# Mutating a minibinder against flavodoxin

How can a small protein grip a surface that mixes acidic side chains with aromatic ones? Carboxylates need water or polar partners, while rings favor close packing. This site on a Chloroflexota flavodoxin, built mostly from loops, presents both to a 65-residue minibinder.

Target sequence: MRIGIFYGSTLDNTKEAAEQIKVQLESDISITIDLYDVATCDVQDMQSYDVVLIGCSTWNIGELQDDWYDKFSQLDTIDFTGKRVALFGCGDEGGYPDTYQDAIGIIGKHVRELGATIVGYWSTEGYDFIDSAALEDGKFMGLAIDNDNTAGLTDSRIQMWVQQLMRELHLESVHA

Starting binder: SLGRKVPIRIRNSKGKPVAVVKVNPLDPEELERTVEELKAEGVDEDDVRRHFSPIVDYTLRRLLQ

The predicted pose of the binder on its target:
């Protein structure tokens, strides 16, 4: 099983989350996790992975982070059939509550149309937003990180989400 | 006071990100100070105002519902 993380980040919040996810996964399983910055990588490299983690922050009124905005259409060249995709992103529920975490919803729905199975759906419990394009059956299509409003929860949210992914992907902990 | 600071990403006319600021869209004096600060750093004033205007409108619409 090959796992890769592809992130787009403007202010390093999403980059730092991607790095933390990599560290926590690698500490719990015997798989090396490859990390890619969308600004400088070829998103076609996703084709080589069984599990793809996609990180994208939401900017302004429901807009994708810039590198993802520029490379979004390149996803169309990838066959996601048989791949599992987990999404994570940074947003501001206080400043932009009506388009909260829209980016992970936009990307998640798109890669699912390209054949992906979405994993890592995340509870909306403890959030205070109005609406999101990421909502599906009452959950976010991925991990919602909010360093503007609930920064103190970020470490525990990442830790819980990584454990959830391990269960969903049937990955065995090296600590058991 | 009315409103809160929110992050705003500014792109130039070619779509390249040139600035990120945190500013209260309901504070006209802070908005004008921010325009002048970014202008002093070489950011095009028209690009700044083009990004501020829709976010001010968005924030006001939430307040008025």
């Amino acid at each position: 099983m090959r796992i890769g993380i592809f992130y787009g980040s403007t202010l390093d919040n999403t980059k730092e989350a991607a790095e933390q996810i990599k560290v926590q996964l690698e500490s719990d399983i015997s798989i090396t996790i490859d990390l890619y910055d969308v600004a400088t990588c070829d998103v076609q490299d996703m084709q080589s992975y069984d599990v793809v983690l996609i990180g994208c922050s939401t900017w302004n009124i429901g807009e994708l982070q810039d590198d993802w905005y520029d490379k979004f259409s390149q996803l169309d060249t990838i066959d996601f059939t048989g791949k599992r995709v987990a999404l994570f992103g940074c947003g501001d529920e206080g400043g932009y509550p009506d388009t909260y975490q829209d980016a992970i919803g936009i990307i998640g729905k798109h890669v699912r149309e390209l054949g992906a199975t979405i994993v890592g759906y995340w509870s909306t419990e403890g959030y205070d937003f109005i609406d999101s394009a990421a909502l599906e059956d009452g959950k976010f299509m991925g991990l919602a990180i909010d360093n503007d409003n609930t920064a103190g929860l970020t470490d525990s949210r990442i830790q819980m989400w990584v454990q959830q992914l391990m269960r969903e992907l049937h990955l065995e902990s090296v600590h058991a | 006071s009315l409103g809160r600071k929110v992050p705003i990403r500014i792109r130039n006319s070619k779509g390249k990100p040139v600035a990120v600021v945190k500013v209260n869209p309901l504070d006209p004096e802070e908005l004008e100070r921010t325009v002048e600060e970014l202008k002093a750093e070489g950011v095009d004033e028209d690009d700044v105002r083009r990004h501020f205007s829709p976010i001010v409108d968005y924030t006001l619409r939430r307040l008025l519902q």

Every structure and change in binding here is computed from modelled interfaces, and none is measured. Each step mutates the binder and is compared with the working design, the best so far. Mutations carry forward only if the variant ranks higher.

## Step 1: What do R to T at position 4, I to N at 8 and Y to L at 58 do?

Result: The variant ranks far lower, with no reliable bound model. Originally, loop residue R4 hydrogen-bonds to target N149, I8 in strand 1 grazes the target, and Y58 in helix 2 lies against target I61, Y96 and D98. Their effects cannot be separated here.

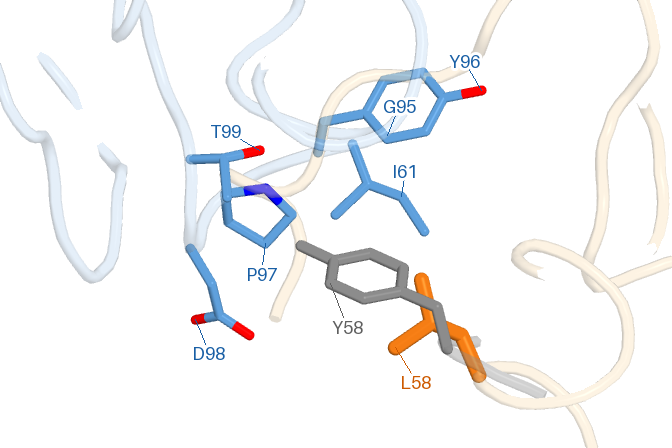
Y to L at position 58 near target I61, Y96 and D98, overlaid on the earlier pose, with the old side chain gray, the new orange and target residues blue. In every panel, a dashed line is a polar contact in that particular model; the discussion ignores those that don't recur across predictions.

## Step 2: How do R to K at position 9 and Y to W at 58 fare?

Result: Predicted binding is much weaker, and the pose is uncertain. R9, in strand 1, forms salt bridges with target E63 and D66. Lysine keeps the charge with fewer hydrogen-bonding options, while tryptophan enlarges the ring at 58. Either could be responsible.

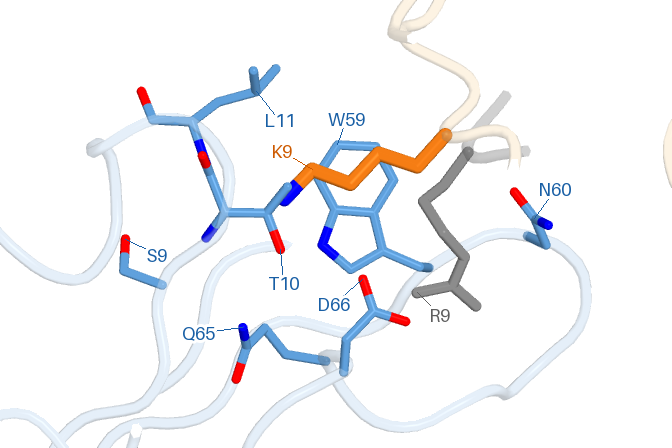
R to K at position 9, overlaid on the earlier pose near target W59, N60 and D66.

## Step 3: What happens with V to E at position 6?

Result: This ranks far lower, and no dependable complex emerges. V6, in strand 1, rests against target G95 and Y96. A carboxylate probably suits this snug contact poorly, especially with target D92 nearby.

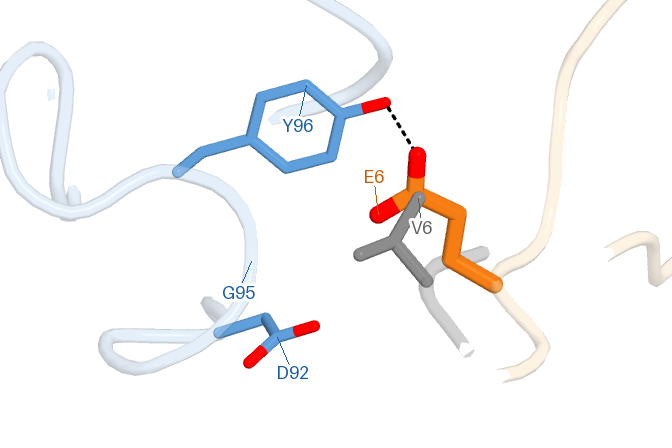
V to E at position 6, with target D92, G95 and Y96.

## Step 4: What about I to R at position 55?

Result: Predicted binding weakens sharply, without a trustworthy pose. I55, in helix 2, nestles against target N60, I61 and Y96. Although the site is acidic, this patch is largely nonpolar and probably cannot accommodate a long, charged side chain.

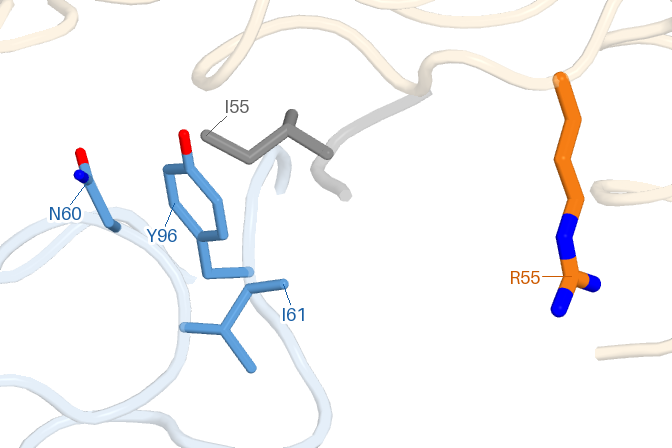
I to R at position 55, overlaid on the earlier pose beside target N60, I61 and Y96.

## Step 5: What does Y to L at position 58 do alone?

Result: It ranks lower. Leucine still touches target I61 and D98 but loses tyrosine's contact with Y96 and its hydrogen bond to the D98 backbone. Binder R62 gains contacts with target D98 and I130, while binder K22 loses its salt bridge to D148. Nonpolar bulk seems only a partial substitute for the ring and hydroxyl.

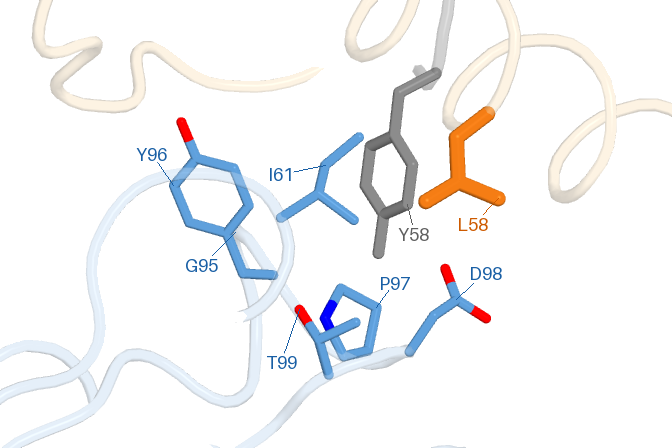
Y to L at position 58, with target I61, Y96 and D98.

## Step 6: And Y to N at position 58?

Result: Predicted binding is far weaker. Of tyrosine's target partners, asparagine keeps only I61. Binder R62 again reaches target I130, and K22 again loses D148. Tyrosine, leucine and asparagine rank in that order, suggesting that broad packing matters here.

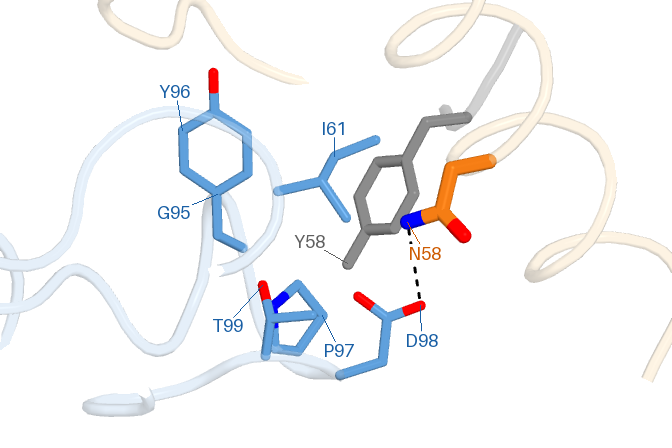
Y to N at position 58, with target I61, Y96 and D98.

## Step 7: How does R to V at position 9 compare?

Result: It ranks higher and becomes the working design. Valine keeps the contact with target W59 and the backbone hydrogen bond to N60, but gives up the salt bridges to E63 and D66. Binder R11 picks up E63 while leaving target Y69. That compensation, plus valine's preference for strands, may explain the gain.

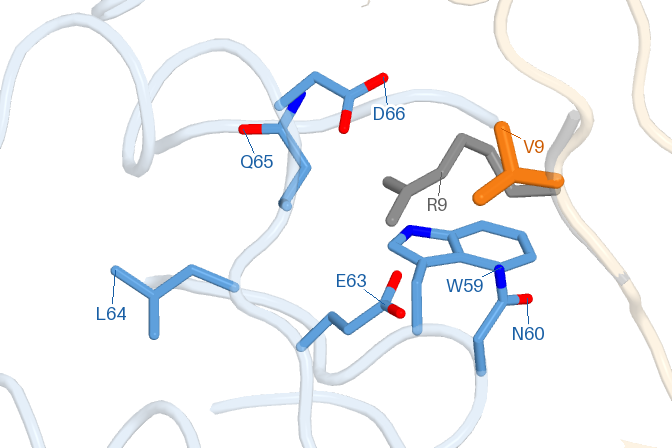
R to V at position 9, with target W59, N60, E63 and D66.

## Step 8: What follows from P to I at position 17, K to S at 22 and I to V at 55?

Result: The trio ranks much lower. Loop residue 17 still touches target D66 and adds a backbone hydrogen bond to it, and binder R11 gains one to the target's L64 backbone. However, S22 in strand 2 loses the D148 salt bridge, and the shorter V55 keeps only Y96 of its target partners. The losses plausibly outweigh the gains, though none is isolated.

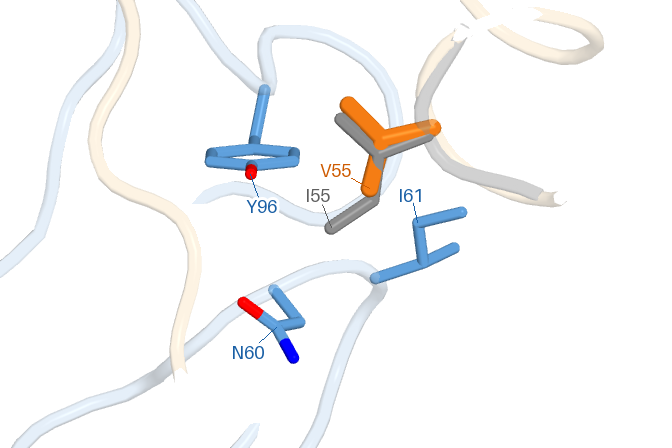
I to V at position 55, with target N60, I61 and Y96.

## Step 9: What do R to K at position 4, V to I at 6 and P to D at 54 do?

Result: Predicted binding drops steeply, and the binder cannot be placed reliably. The first two mutations look mild but reshape side chains against the target's G94 to Y96 stretch. The third adds an acid in helix 2, where proline only brushes target I61. The cause remains unresolved.

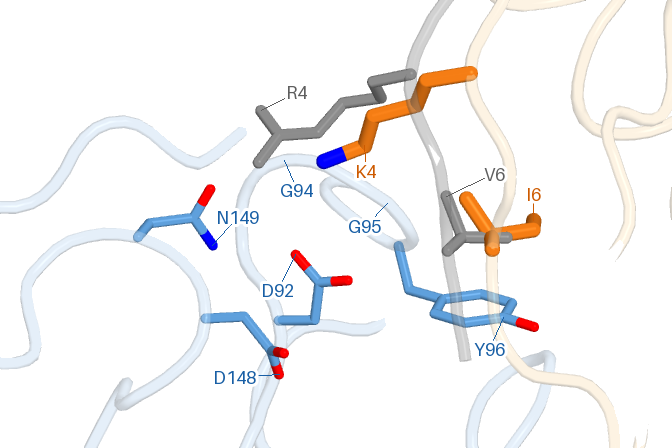
R to K at position 4 and V to I at 6, with target G94, G95, Y96 and N149.

## Step 10: How do V to Y at position 6, I to V at 8 and P to L at 54 fare?

Result: Together they rank far lower, with no convincing pose. I8 and P54 have only marginal target contacts, whereas V6 sits directly against target G95 and Y96. Crowding by tyrosine is plausible, but the other mutations could disturb the binder's fold.

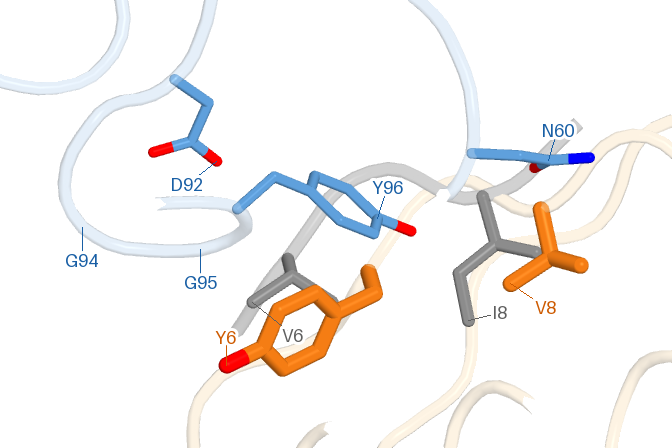
V to Y at position 6 and I to V at 8, with target N60, G95 and Y96.

## Step 11: What about R to K at position 4, I to L at 55 and Y to I at 58?

Result: Predicted binding is much weaker, and the docking is uncertain. Both helix residues that cover target I61 and Y96 change shape, as does the loop residue bonded to N149. Preserving charge and hydrophobicity is not enough in this combination.

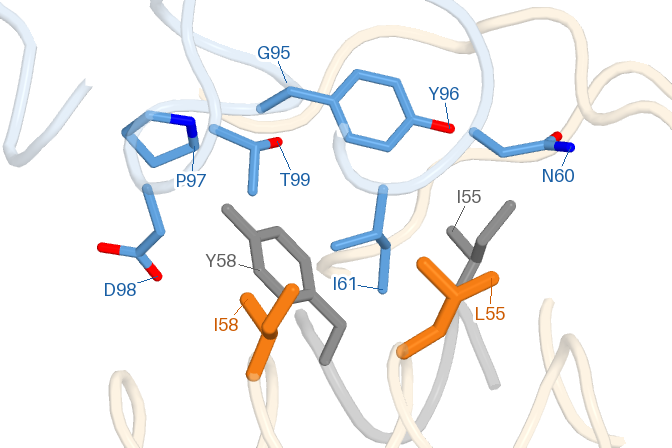
Y to I at position 58 and I to L at 55, with target I61, Y96 and D98.

## Step 12: What comes of V to L at position 6, I to Q at 8 and R to W at 62?

Result: This set ranks far lower and yields no credible complex. In the working design, R62 in helix 2 touches target P97 and forms a salt bridge with D98, which tryptophan cannot do. The strand also gains bulk at 6 and polarity at 8, so blame cannot be assigned.

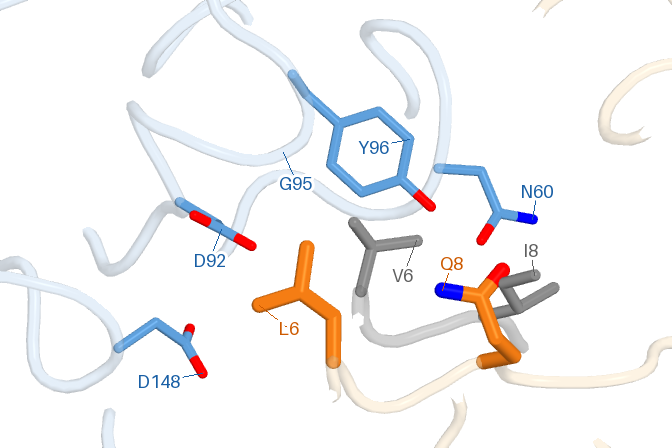
V to L at position 6 and I to Q at 8, overlaid on the earlier pose near target N60, G95 and Y96.

## Step 13: What does P to E at position 54 do?

Result: Predicted binding weakens greatly. Glutamate, like proline, only skims target I61, and neighboring I55 loses contact with target N60. These small shifts do not explain so large a drop.

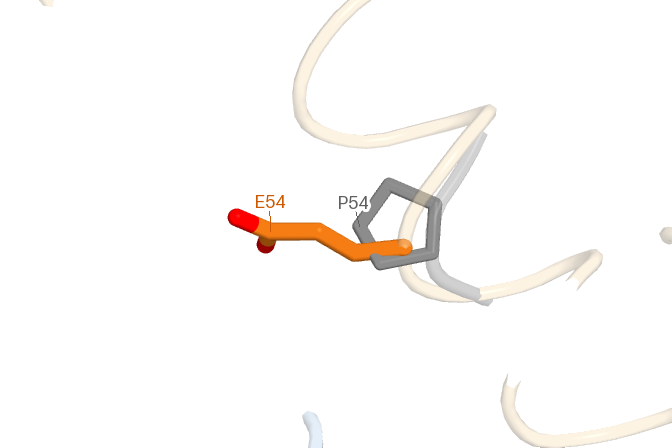
P to E at position 54, with no target residue near enough to be drawn.

## Step 14: How does R to Y at position 4 compare?

Result: It ranks lower. Arginine lies against target G94 and hydrogen-bonds to N149, whereas tyrosine merely grazes G94 and G95. The rigid ring apparently cannot reproduce arginine's flexible, polar reach.

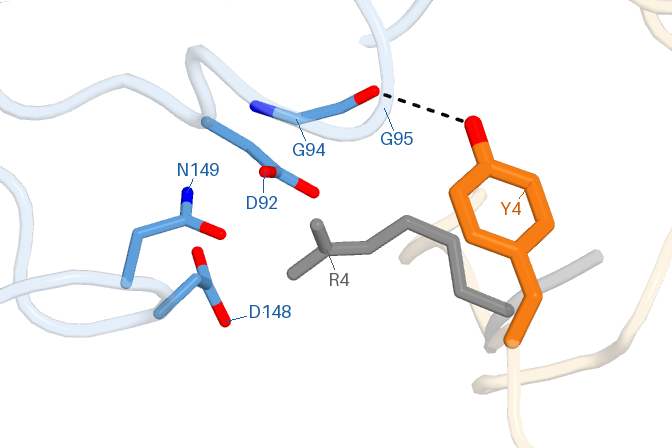
R to Y at position 4, with target G94, G95 and N149.

## Step 15: What happens with P to Y at position 7, V to R at 9 and P to E at 54?

Result: Predicted binding is stronger, and all three mutations enter the working design. In strand 1, Y7 trades packing against target D92 and Y96 for L11 and W59, keeping the backbone hydrogen bond to Y96. R9 regains target E63 and D66 and bonds to the L64 backbone. Binder R11 returns from E63 to Y69, and K22 loses D148.

E54 now packs against target I61, although it lies near the like-charged E63. No single mutation can take the credit. Since E54 alone ranks far lower and valine earlier outranks arginine at 9, context appears to matter.

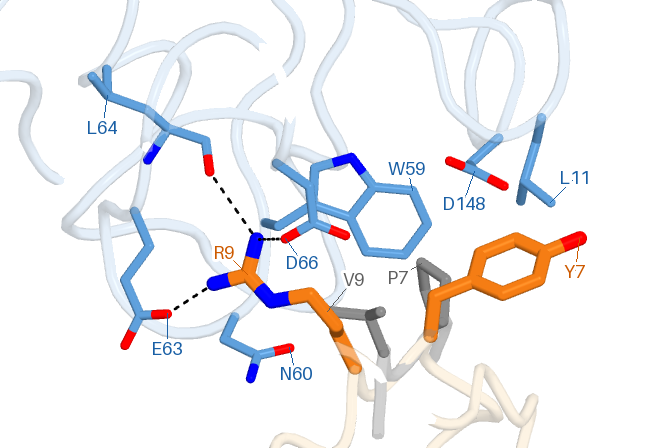
V to R at position 9 and P to Y at 7, with target L11, W59, E63 and D66.

## Step 16: What do V to R at position 6, Y to N at 7 and P to V at 17 do?

Result: The variant ranks much lower, with no dependable pose. It puts a long cation where valine meets target G95 and Y96, removes the ring against L11 and W59, and replaces the proline against D66. Any of these could contribute.

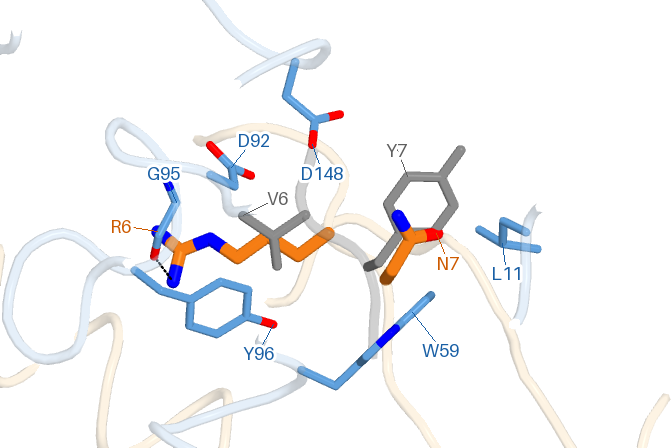
Y to N at position 7 and V to R at 6, with target L11, W59, G95 and Y96.

## Step 17: How do Y to K at position 7 and R to Q at 62 fare?

Result: The pair ranks higher and becomes the working design. K7 loses target L11 but keeps W59 and the backbone bond to Y96, and adds a salt bridge to D148. Q62 touches target P97, as arginine did, and adds a hydrogen bond to D98. Both now engage acidic residues, so either or both may help.

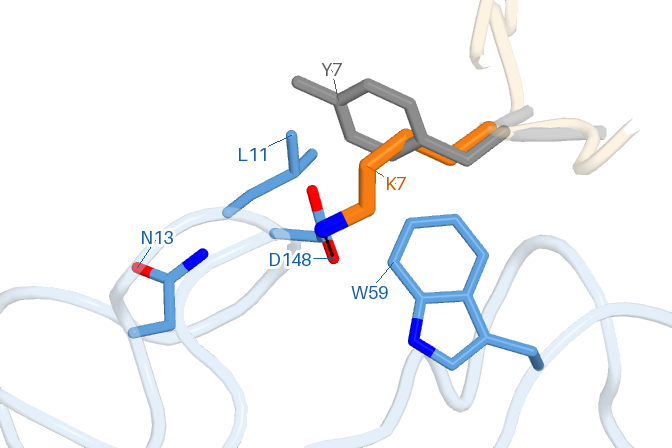
Y to K at position 7, with target L11, W59 and D148.

## Step 18: What does P to V at position 17 do alone?

Result: Predicted binding is far weaker. Valine still touches target D66, but binder V20, in strand 2, loses target L11. The contacts explain little, though proline's rigidity may help position the loop and the strand that follows.

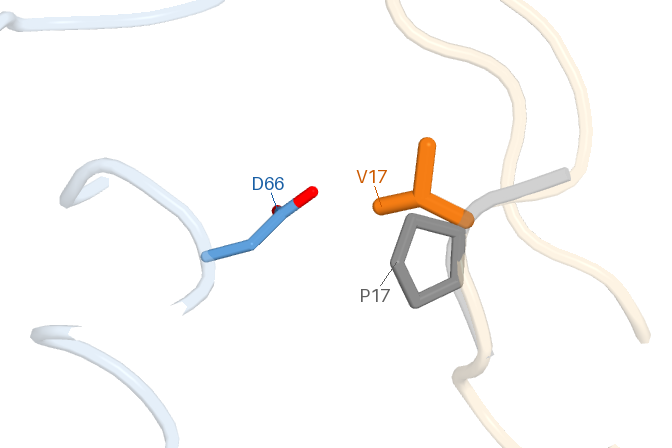
P to V at position 17, with target D66.

## What does this target want from a binder?

The best design comes from step 17 and ranks far higher than the start, with a confidently predicted interface. Its net mutations are P to K at position 7, P to E at 54 and R to Q at 62.

Final binder: SLGRKVKIRIRNSKGKPVAVVKVNPLDPEELERTVEELKAEGVDEDDVRRHFSEIVDYTLRQLLQ

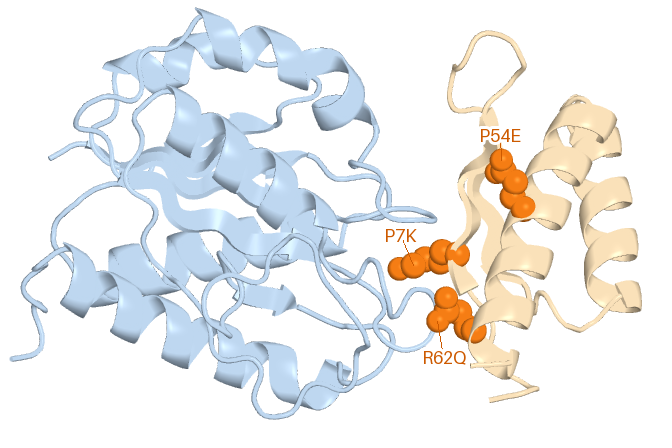
The final complex, with the target pale blue, the binder pale orange and side chains that differ from the start as orange spheres.

The predictions favor close packing around target Y96 and I61: a compact nonpolar V6, a branched I55, and Y58 with both ring and hydroxyl. Binder V20 covers target L11 and W59, while the backbone at positions 7 and 9 hydrogen-bonds to target Y96 and N60.

Around this core, the favored design matches polar target residues with long polar side chains. K7 meets D148, R9 meets E63 and D66, R11 meets D66, Q62 meets D98, and R4 reaches N149. Position 9 also accepts valine, and the mutations at 7 and 62 are supported only in combination.

The predictions argue against an acid at 6, arginine at 55, a smaller side chain at 58, tyrosine at 4, and valine in place of P17. Glutamate at 54 is also disfavored alone, and succeeds only alongside changes at 7 and 9.